The target is a bacterial YdhG-like domain-containing protein.

Target sequence: MENEKIFGMYFAKVYPMLLAKAERKGRTKNEVNEVACWLTGYSSDDIQSFLHSDLTYGDFFRQAPGLNPDRKLIRGTICGVRVENIEDPLMQEIRYLDKLVDELAKGKNFGDVVEAVLQEKNSGKTSMWKCPKCGREFKKNGQSHFCGEKPKTIDEYILGQDKDKQEDLQQIRQILHRALPEAEERISWSMPTYWKKHNILHFAASKKHIGLYPGPEAVKHFAEELQGYKTEKGTIRIPYGKIDAALIEKIAKWCWQTGNHA

Starting minibinder sequence: MFKSKEEVVKYVEELAKKNGRDPDIILDLLLDIEDEGDFEYLEEVEDGDQLVDVLVDLFGIDEEDARKTLGVYPR

Every structure and outcome here is a computer prediction, with no laboratory measurement behind it.

## Round 1: I26S

In the starting design, the first parent, binder I26 in helix 2 rests against target W189. Does I26S leave the target bound more firmly?

No, the predicted hold is far weaker, and the parent stays. No reliable bound arrangement emerges, probably because small, polar serine cannot replace isoleucine's hydrophobic contact with the tryptophan ring.

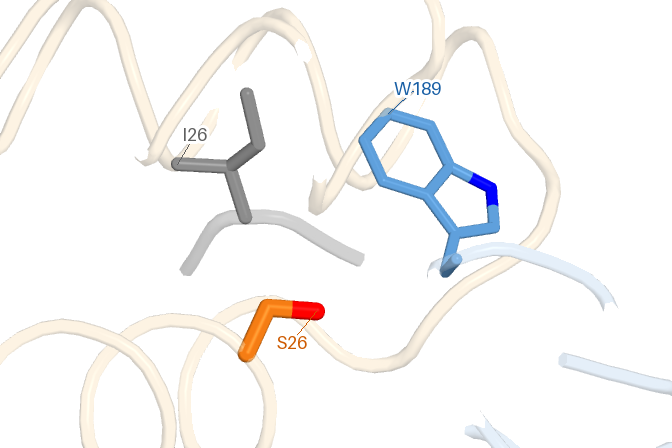
I26S is overlaid on the parent's pose beside target W189, with the old side chain gray, the new one orange and the target blue. Here and below, any dashes link polar atoms that lie close in one sampled model; only those that persist from model to model count as bonds in the text.

## Round 2: G60A

Binder G60, in a loop, makes backbone hydrogen bonds to target K150 and S190. Does G60A reduce affinity?

No, predicted affinity seems steady, and the mutation is not kept. Alanine touches target F146 in place of those bonds, while binder D62 gains a backbone hydrogen bond with target W189. Gains and losses may roughly cancel.

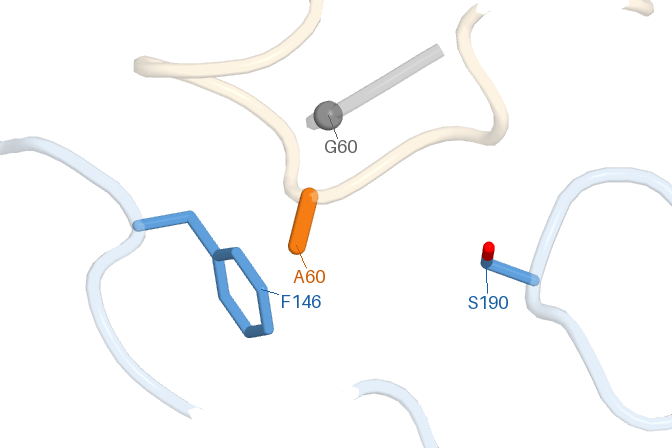
G60A is shown with target F146 and S190.

## Round 3: E34R

Binder E34, in helix 2, lies against target H209 and hydrogen bonds to it. Is E34R a good or bad idea for binding?

A good idea: predicted affinity rises, and this variant becomes the parent. Arginine finds no steady partner, but the binder shifts and its D24 meets target K233 and G234. The benefit may come from that repositioning, or from easing charge crowding on a very acidic helix.

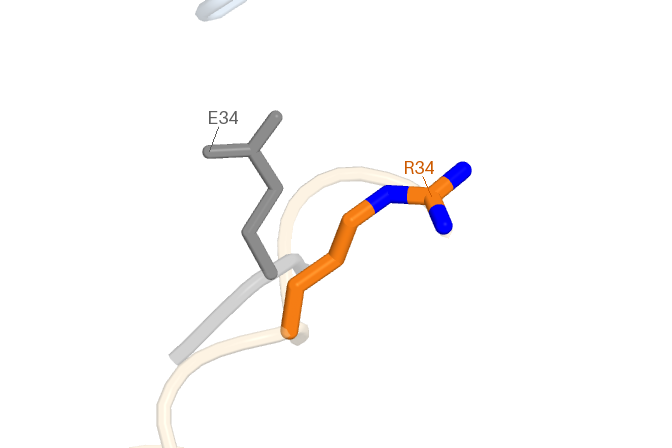
E34R is shown with the old binder overlaid on the new pose and no target residue near enough to draw.

## Round 4: L31R

Binder L31, in helix 2, leans on target R237. True or false: L31R strengthens binding?

False; modelled binding gets weaker, so leucine stays. The new arginine lies against target E232 instead, and binder D24, I25 and D32 each lose a contact. Its bulky, charged tip may fit poorly near target R237 and unsettle the helix.

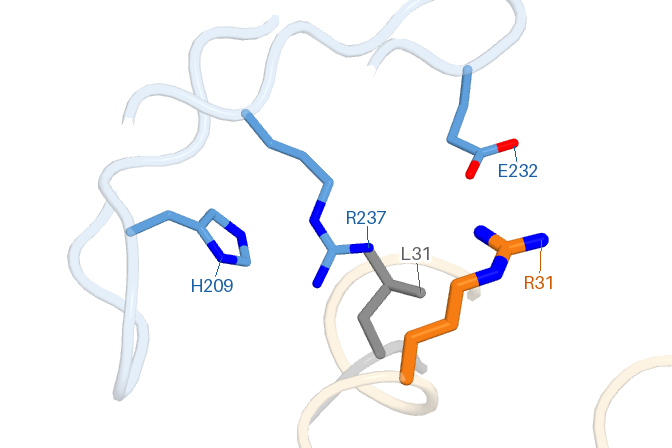
L31R appears with target H209, E232 and R237.

## Round 5: L31E and Y41V

Binder L31 touches target R237, while binder Y41, in helix 3, rests on target F138. What do L31E and Y41V together do to the interaction?

They loosen it greatly in the prediction, and neither is kept. The binder shifts, with glutamate still against target R237 and valine against target Q143. Losing the aromatic contact with F138 is a plausible cost, but the two mutations' effects cannot be separated.

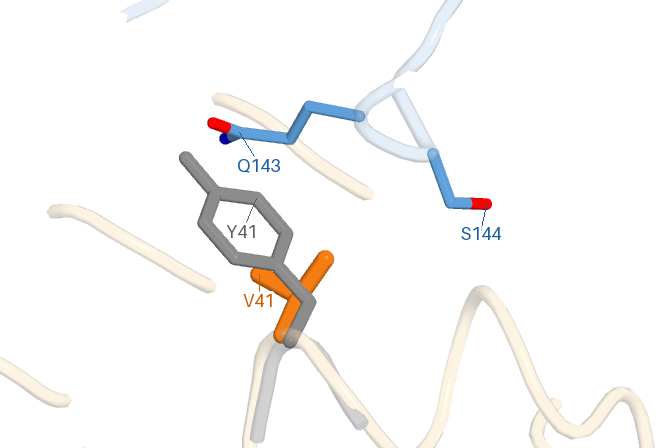
Y41V is shown with target Q143 and S144, the old binder overlaid on the new pose.

## Round 6: D32I

Binder D32, in helix 2, sits against target S206 and K207 and hydrogen bonds with the latter. Would D32I hold the target more firmly than the parent does?

No, much less firmly by prediction, so aspartate remains. The variant cannot be placed on the target with confidence. Isoleucine has neither a charge nor a hydrogen-bonding side chain, which likely makes it a poor match for this polar patch.

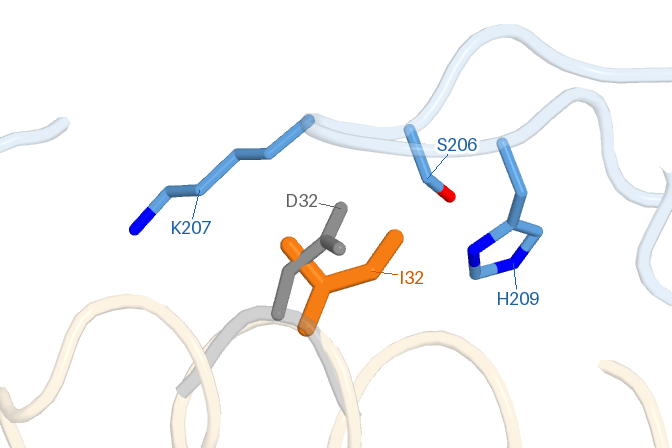
D32I is overlaid on the parent's pose near target S206, K207 and H209.

## Round 7: L58D

Binder L58, in helix 4, shares a backbone-to-backbone hydrogen bond with target F146. Does L58D lower affinity?

Yes, computed affinity falls sharply, and the parent is retained. No dependable complex is found. Aspartate could in principle make the same backbone bond, so the likelier trouble is a charge where leucine supports hydrophobic packing, within the binder or against the target.

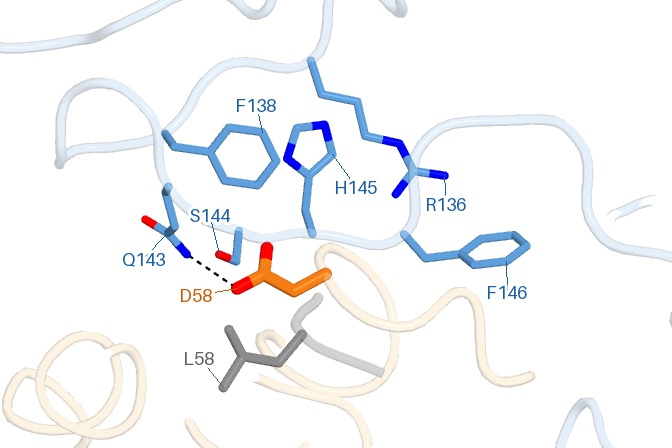
L58D appears among target R136, F138, Q143, S144, H145 and F146.

## Round 8: D24Y and D35E

In helix 2, binder D24 touches target K233, G234 and T235 and hydrogen bonds to the G234 backbone, while binder D35 only grazes target S144. Is pairing D24Y with D35E a good or bad idea?

A good one: predicted affinity rises, and both mutations enter the parent. Tyrosine spreads across target Y213, G215, P216, G234 and A262, and binder D22 gains a salt bridge to target K233. The glutamate has no stable contact. The ring's broad packing looks the likelier cause, though neither mutation is tested alone.

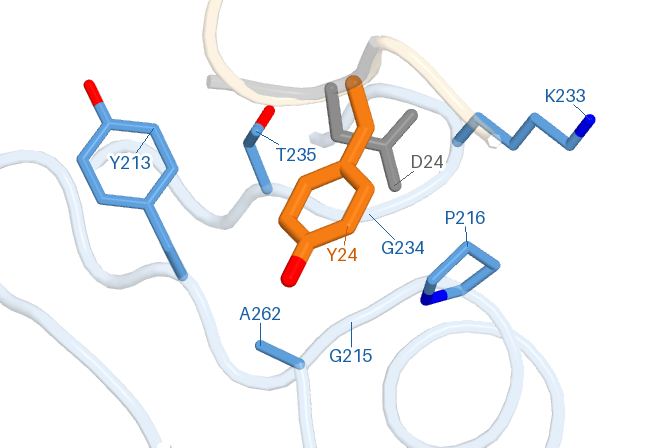
D24Y is shown with target Y213, G215, P216, K233, G234, T235 and A262.

## Round 9: I26E

Binder I26 still lies against target W189 in the new parent. True or false: I26E improves binding?

False; predicted binding is far weaker, and isoleucine stays. As with serine, no convincing bound structure results. Two polar replacements of different lengths now fare alike, suggesting that this position needs a hydrophobic side chain beside the tryptophan.

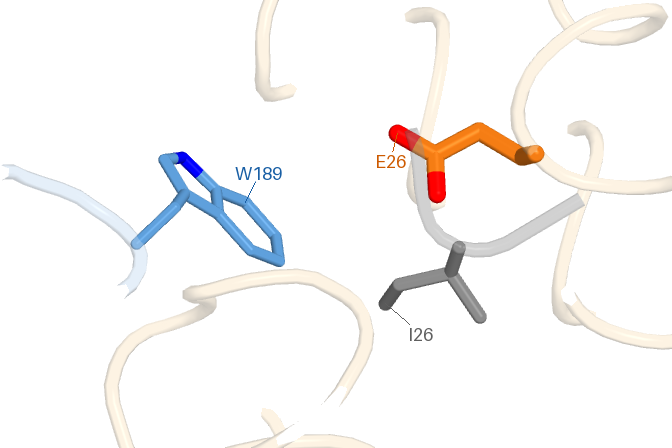
I26E is overlaid on the parent's pose beside target W189.

## Round 10: L31K

Binder L31 now touches both E232 and R237 of the target. What does L31K do to the interaction?

Nothing notable; the modelled interaction holds, and the parent keeps leucine. Lysine forms a salt bridge with target E232, perhaps making up for lost packing against R237. Arginine makes no such bridge in round 4, which may be why these two positive side chains fare differently.

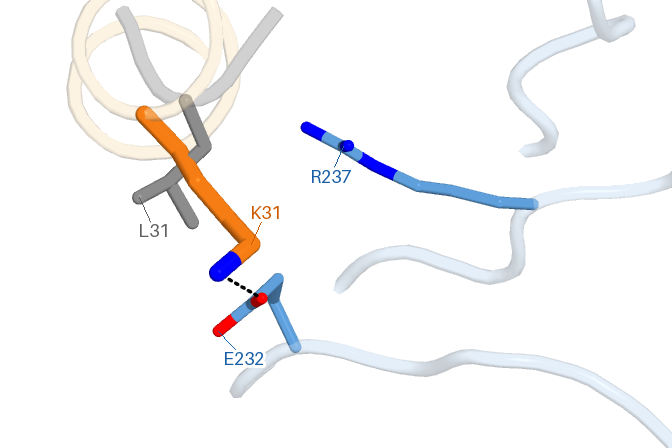
L31K appears with target E232 and R237.

## Round 11: I25V

Binder I25, in helix 2, nestles against target W189 and Y213. Is the target bound more firmly after I25V?

No, it is predicted to be held less firmly, and the mutation is dropped. Valine touches the same aromatic residues, so the contacts alone do not explain the loss. Being one carbon smaller, it may fill the space less snugly.

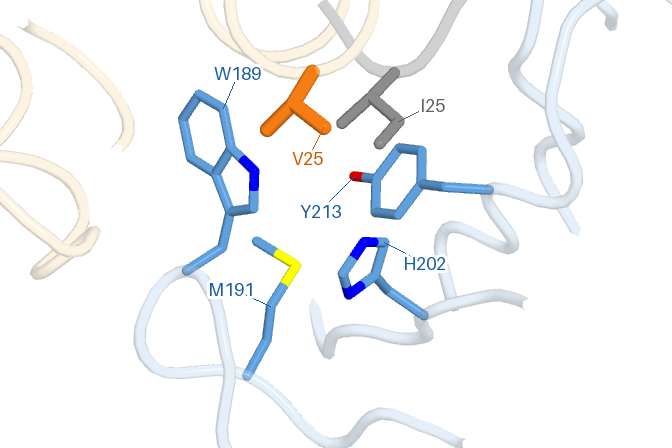
I25V is shown with target W189, M191, H202 and Y213.

## Round 12: Y41D

Binder Y41 presses against target F138 and Q143. Does Y41D reduce affinity for the target?

Yes, expected affinity drops steeply, so tyrosine stays. The variant has no trustworthy placement on the target. A short, charged aspartate probably cannot stand in for a broad ring beside F138, a reading that also fits round 5, where valine replaces this tyrosine.

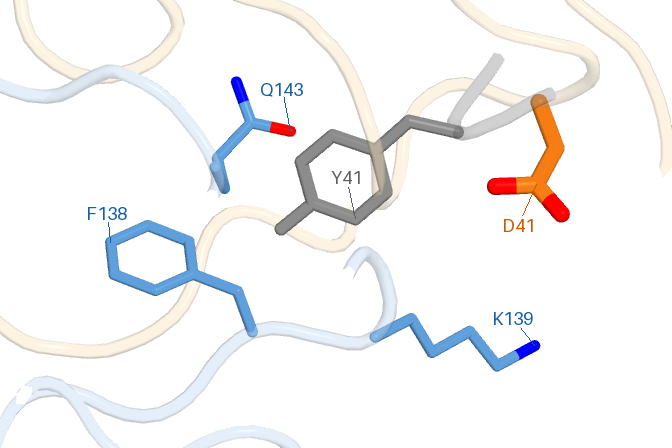
Y41D appears with target F138, K139 and Q143.

## Round 13: G60W

In this parent, the backbone of binder G60 hydrogen bonds to target S190. How about G60W: good or bad for binding?

Bad; predicted binding drops, and glycine is retained. Tryptophan keeps the bond and reaches target R136, F146, G148, E149 and K150, but the binder shifts and its D57 loses a salt bridge to target R136. The site seems to have room for alanine, whereas a large ring may displace its neighbours.

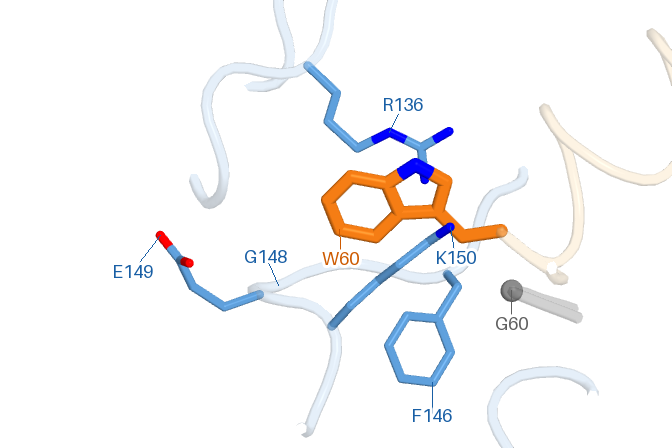
G60W is shown among target R136, F146, G148, E149 and K150.

## Round 14: F59K

Binder F59, in helix 4, only brushes target F146. True or false: F59K strengthens binding?

True, computed binding improves, and this variant becomes the parent. Lysine also makes little contact with F146. Elsewhere, binder E35 gains a salt bridge to target R237, and target K140 gains a hydrogen bond with the backbone of binder G37 and a salt bridge with binder D38. The effect appears indirect, perhaps through a small change in how the helices settle.

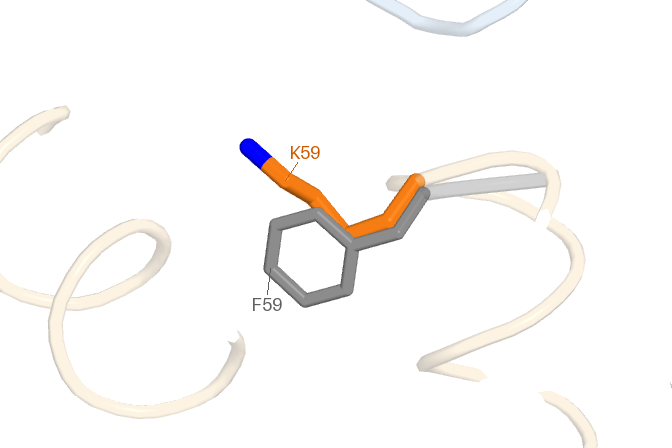
F59K is shown with no target residue close enough to draw.

## Round 15: I25R and D28K

Binder I25 touches target W189 and Y213. Nearby in helix 2, binder D28 touches target T235, hydrogen bonds to Y213 and R237, and forms a salt bridge with that arginine. What do I25R and D28K do to the interaction?

They are predicted to loosen it severely, and both are discarded. No credible complex emerges. One puts a charge against aromatic rings and the other sets a positive charge near target R237, so either or both could be responsible.

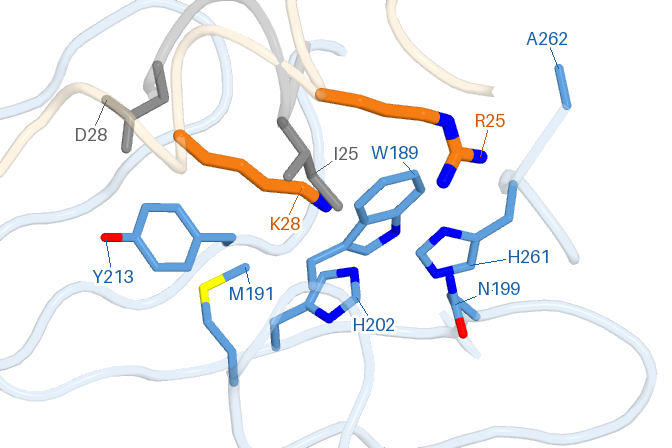
D28K and I25R appear with target W189, M191, N199, H202, Y213, H261 and A262.

## Round 16: D65F

Binder D65, in helix 5, lies against target W189 and hydrogen bonds to its backbone. Does D65F give a firmer hold than the parent's?

No, the modelled hold is much weaker, and aspartate stays. Phenylalanine still touches W189 but loses the hydrogen bond, and binder Y24, I26 and L31 lose contact with target Y213, W189 and E232, respectively. The ring likely removes a polar anchor while crowding helix 2.

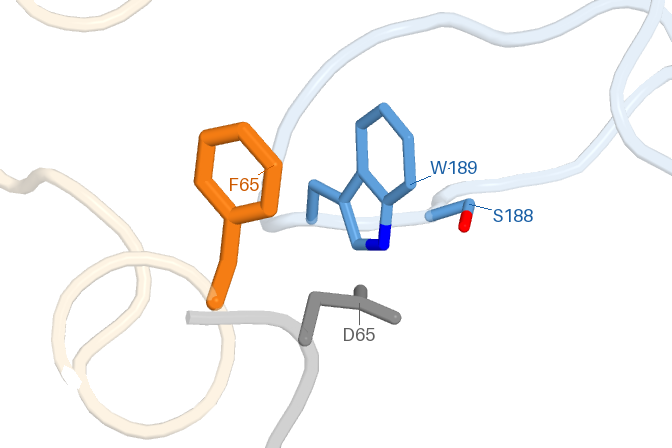
D65F is shown with target S188 and W189.

## Round 17: I61V and A66L

Binder loop residue I61 rests on target W189 and makes a backbone hydrogen bond to target K150, while binder A66, in helix 5, just skims W189. Do I61V and A66L reduce affinity?

No, predicted affinity seems unchanged, and the parent stands. Valine makes only glancing contact with target K150, W189 and S190, while leucine settles against W189. Added bulk at one position may offset its loss at the other.

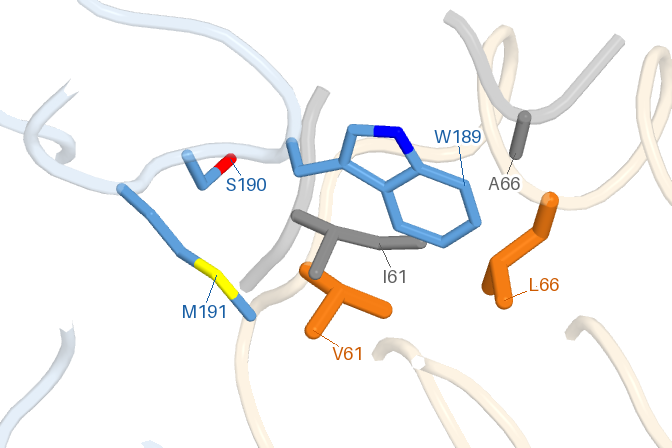
I61V and A66L appear with target W189, S190 and M191.

## Round 18: G37Q

Binder G37, in a loop, hydrogen bonds through its backbone to target K140. Is G37Q a good or bad idea for binding?

A bad idea; predicted binding drops, so glycine remains. Glutamine only grazes target N30 and K140, the hydrogen bond is gone, and binder Y41 loses its contact with K140. Glycine may allow a turn that glutamine adopts less easily.

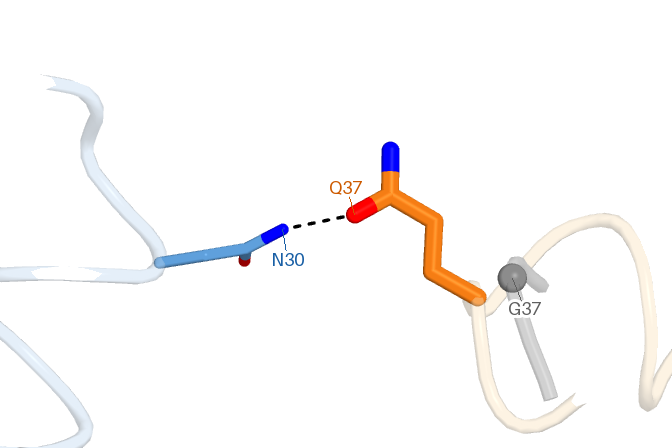
G37Q is shown with target N30.

## The best design

The best of the series is the round 14 variant, which carries D24Y, E34R, D35E and F59K. It is predicted to bind far better than the starting design, with a confidently modelled interface.

Its sequence: MFKSKEEVVKYVEELAKKNGRDPYIILDLLLDIREEGDFEYLEEVEDGDQLVDVLVDLKGIDEEDARKTLGVYPR

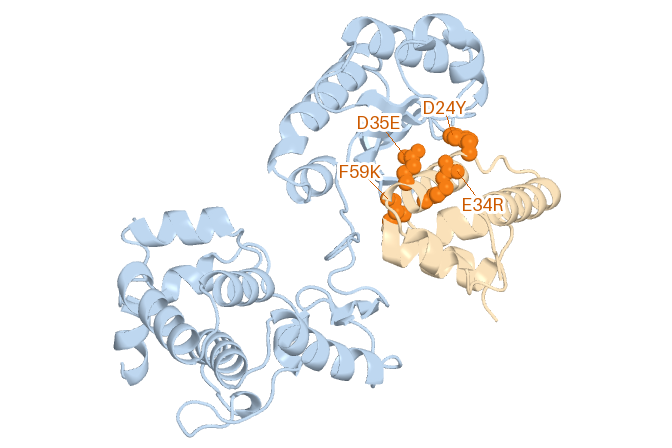
The whole final complex is shown with the target pale blue, the binder pale orange and the side chains that differ from the start as orange spheres.

## What does this target want from a binder?

The predictions favor close hydrophobic packing around target W189, with isoleucine at binder positions 25 and 26 and a hydrogen-bonding aspartate at 65. Near target F138 and Q143, they favor the binder's aromatic Y41 and hydrophobic L58. The polar region around target S206 and R237 suits binder D32, joined in the best design by the acidic D28 and E35, while binder Y24 covers the patch by target Y213 and P216. The evidence for positions 24, 28 and 35 comes only from paired mutations.

The predictions also favor binder R34 and K59, apparently for indirect reasons, and accept leucine or lysine at 31. They argue against polar residues at 26, aspartate at 41 or 58, a shorter side chain at 25, arginine at 31, and hydrophobic replacements at 32 or 65. The binder's loop positions 37 and 60 are best kept small, since even a side chain that touches more of the target can weaken predicted binding.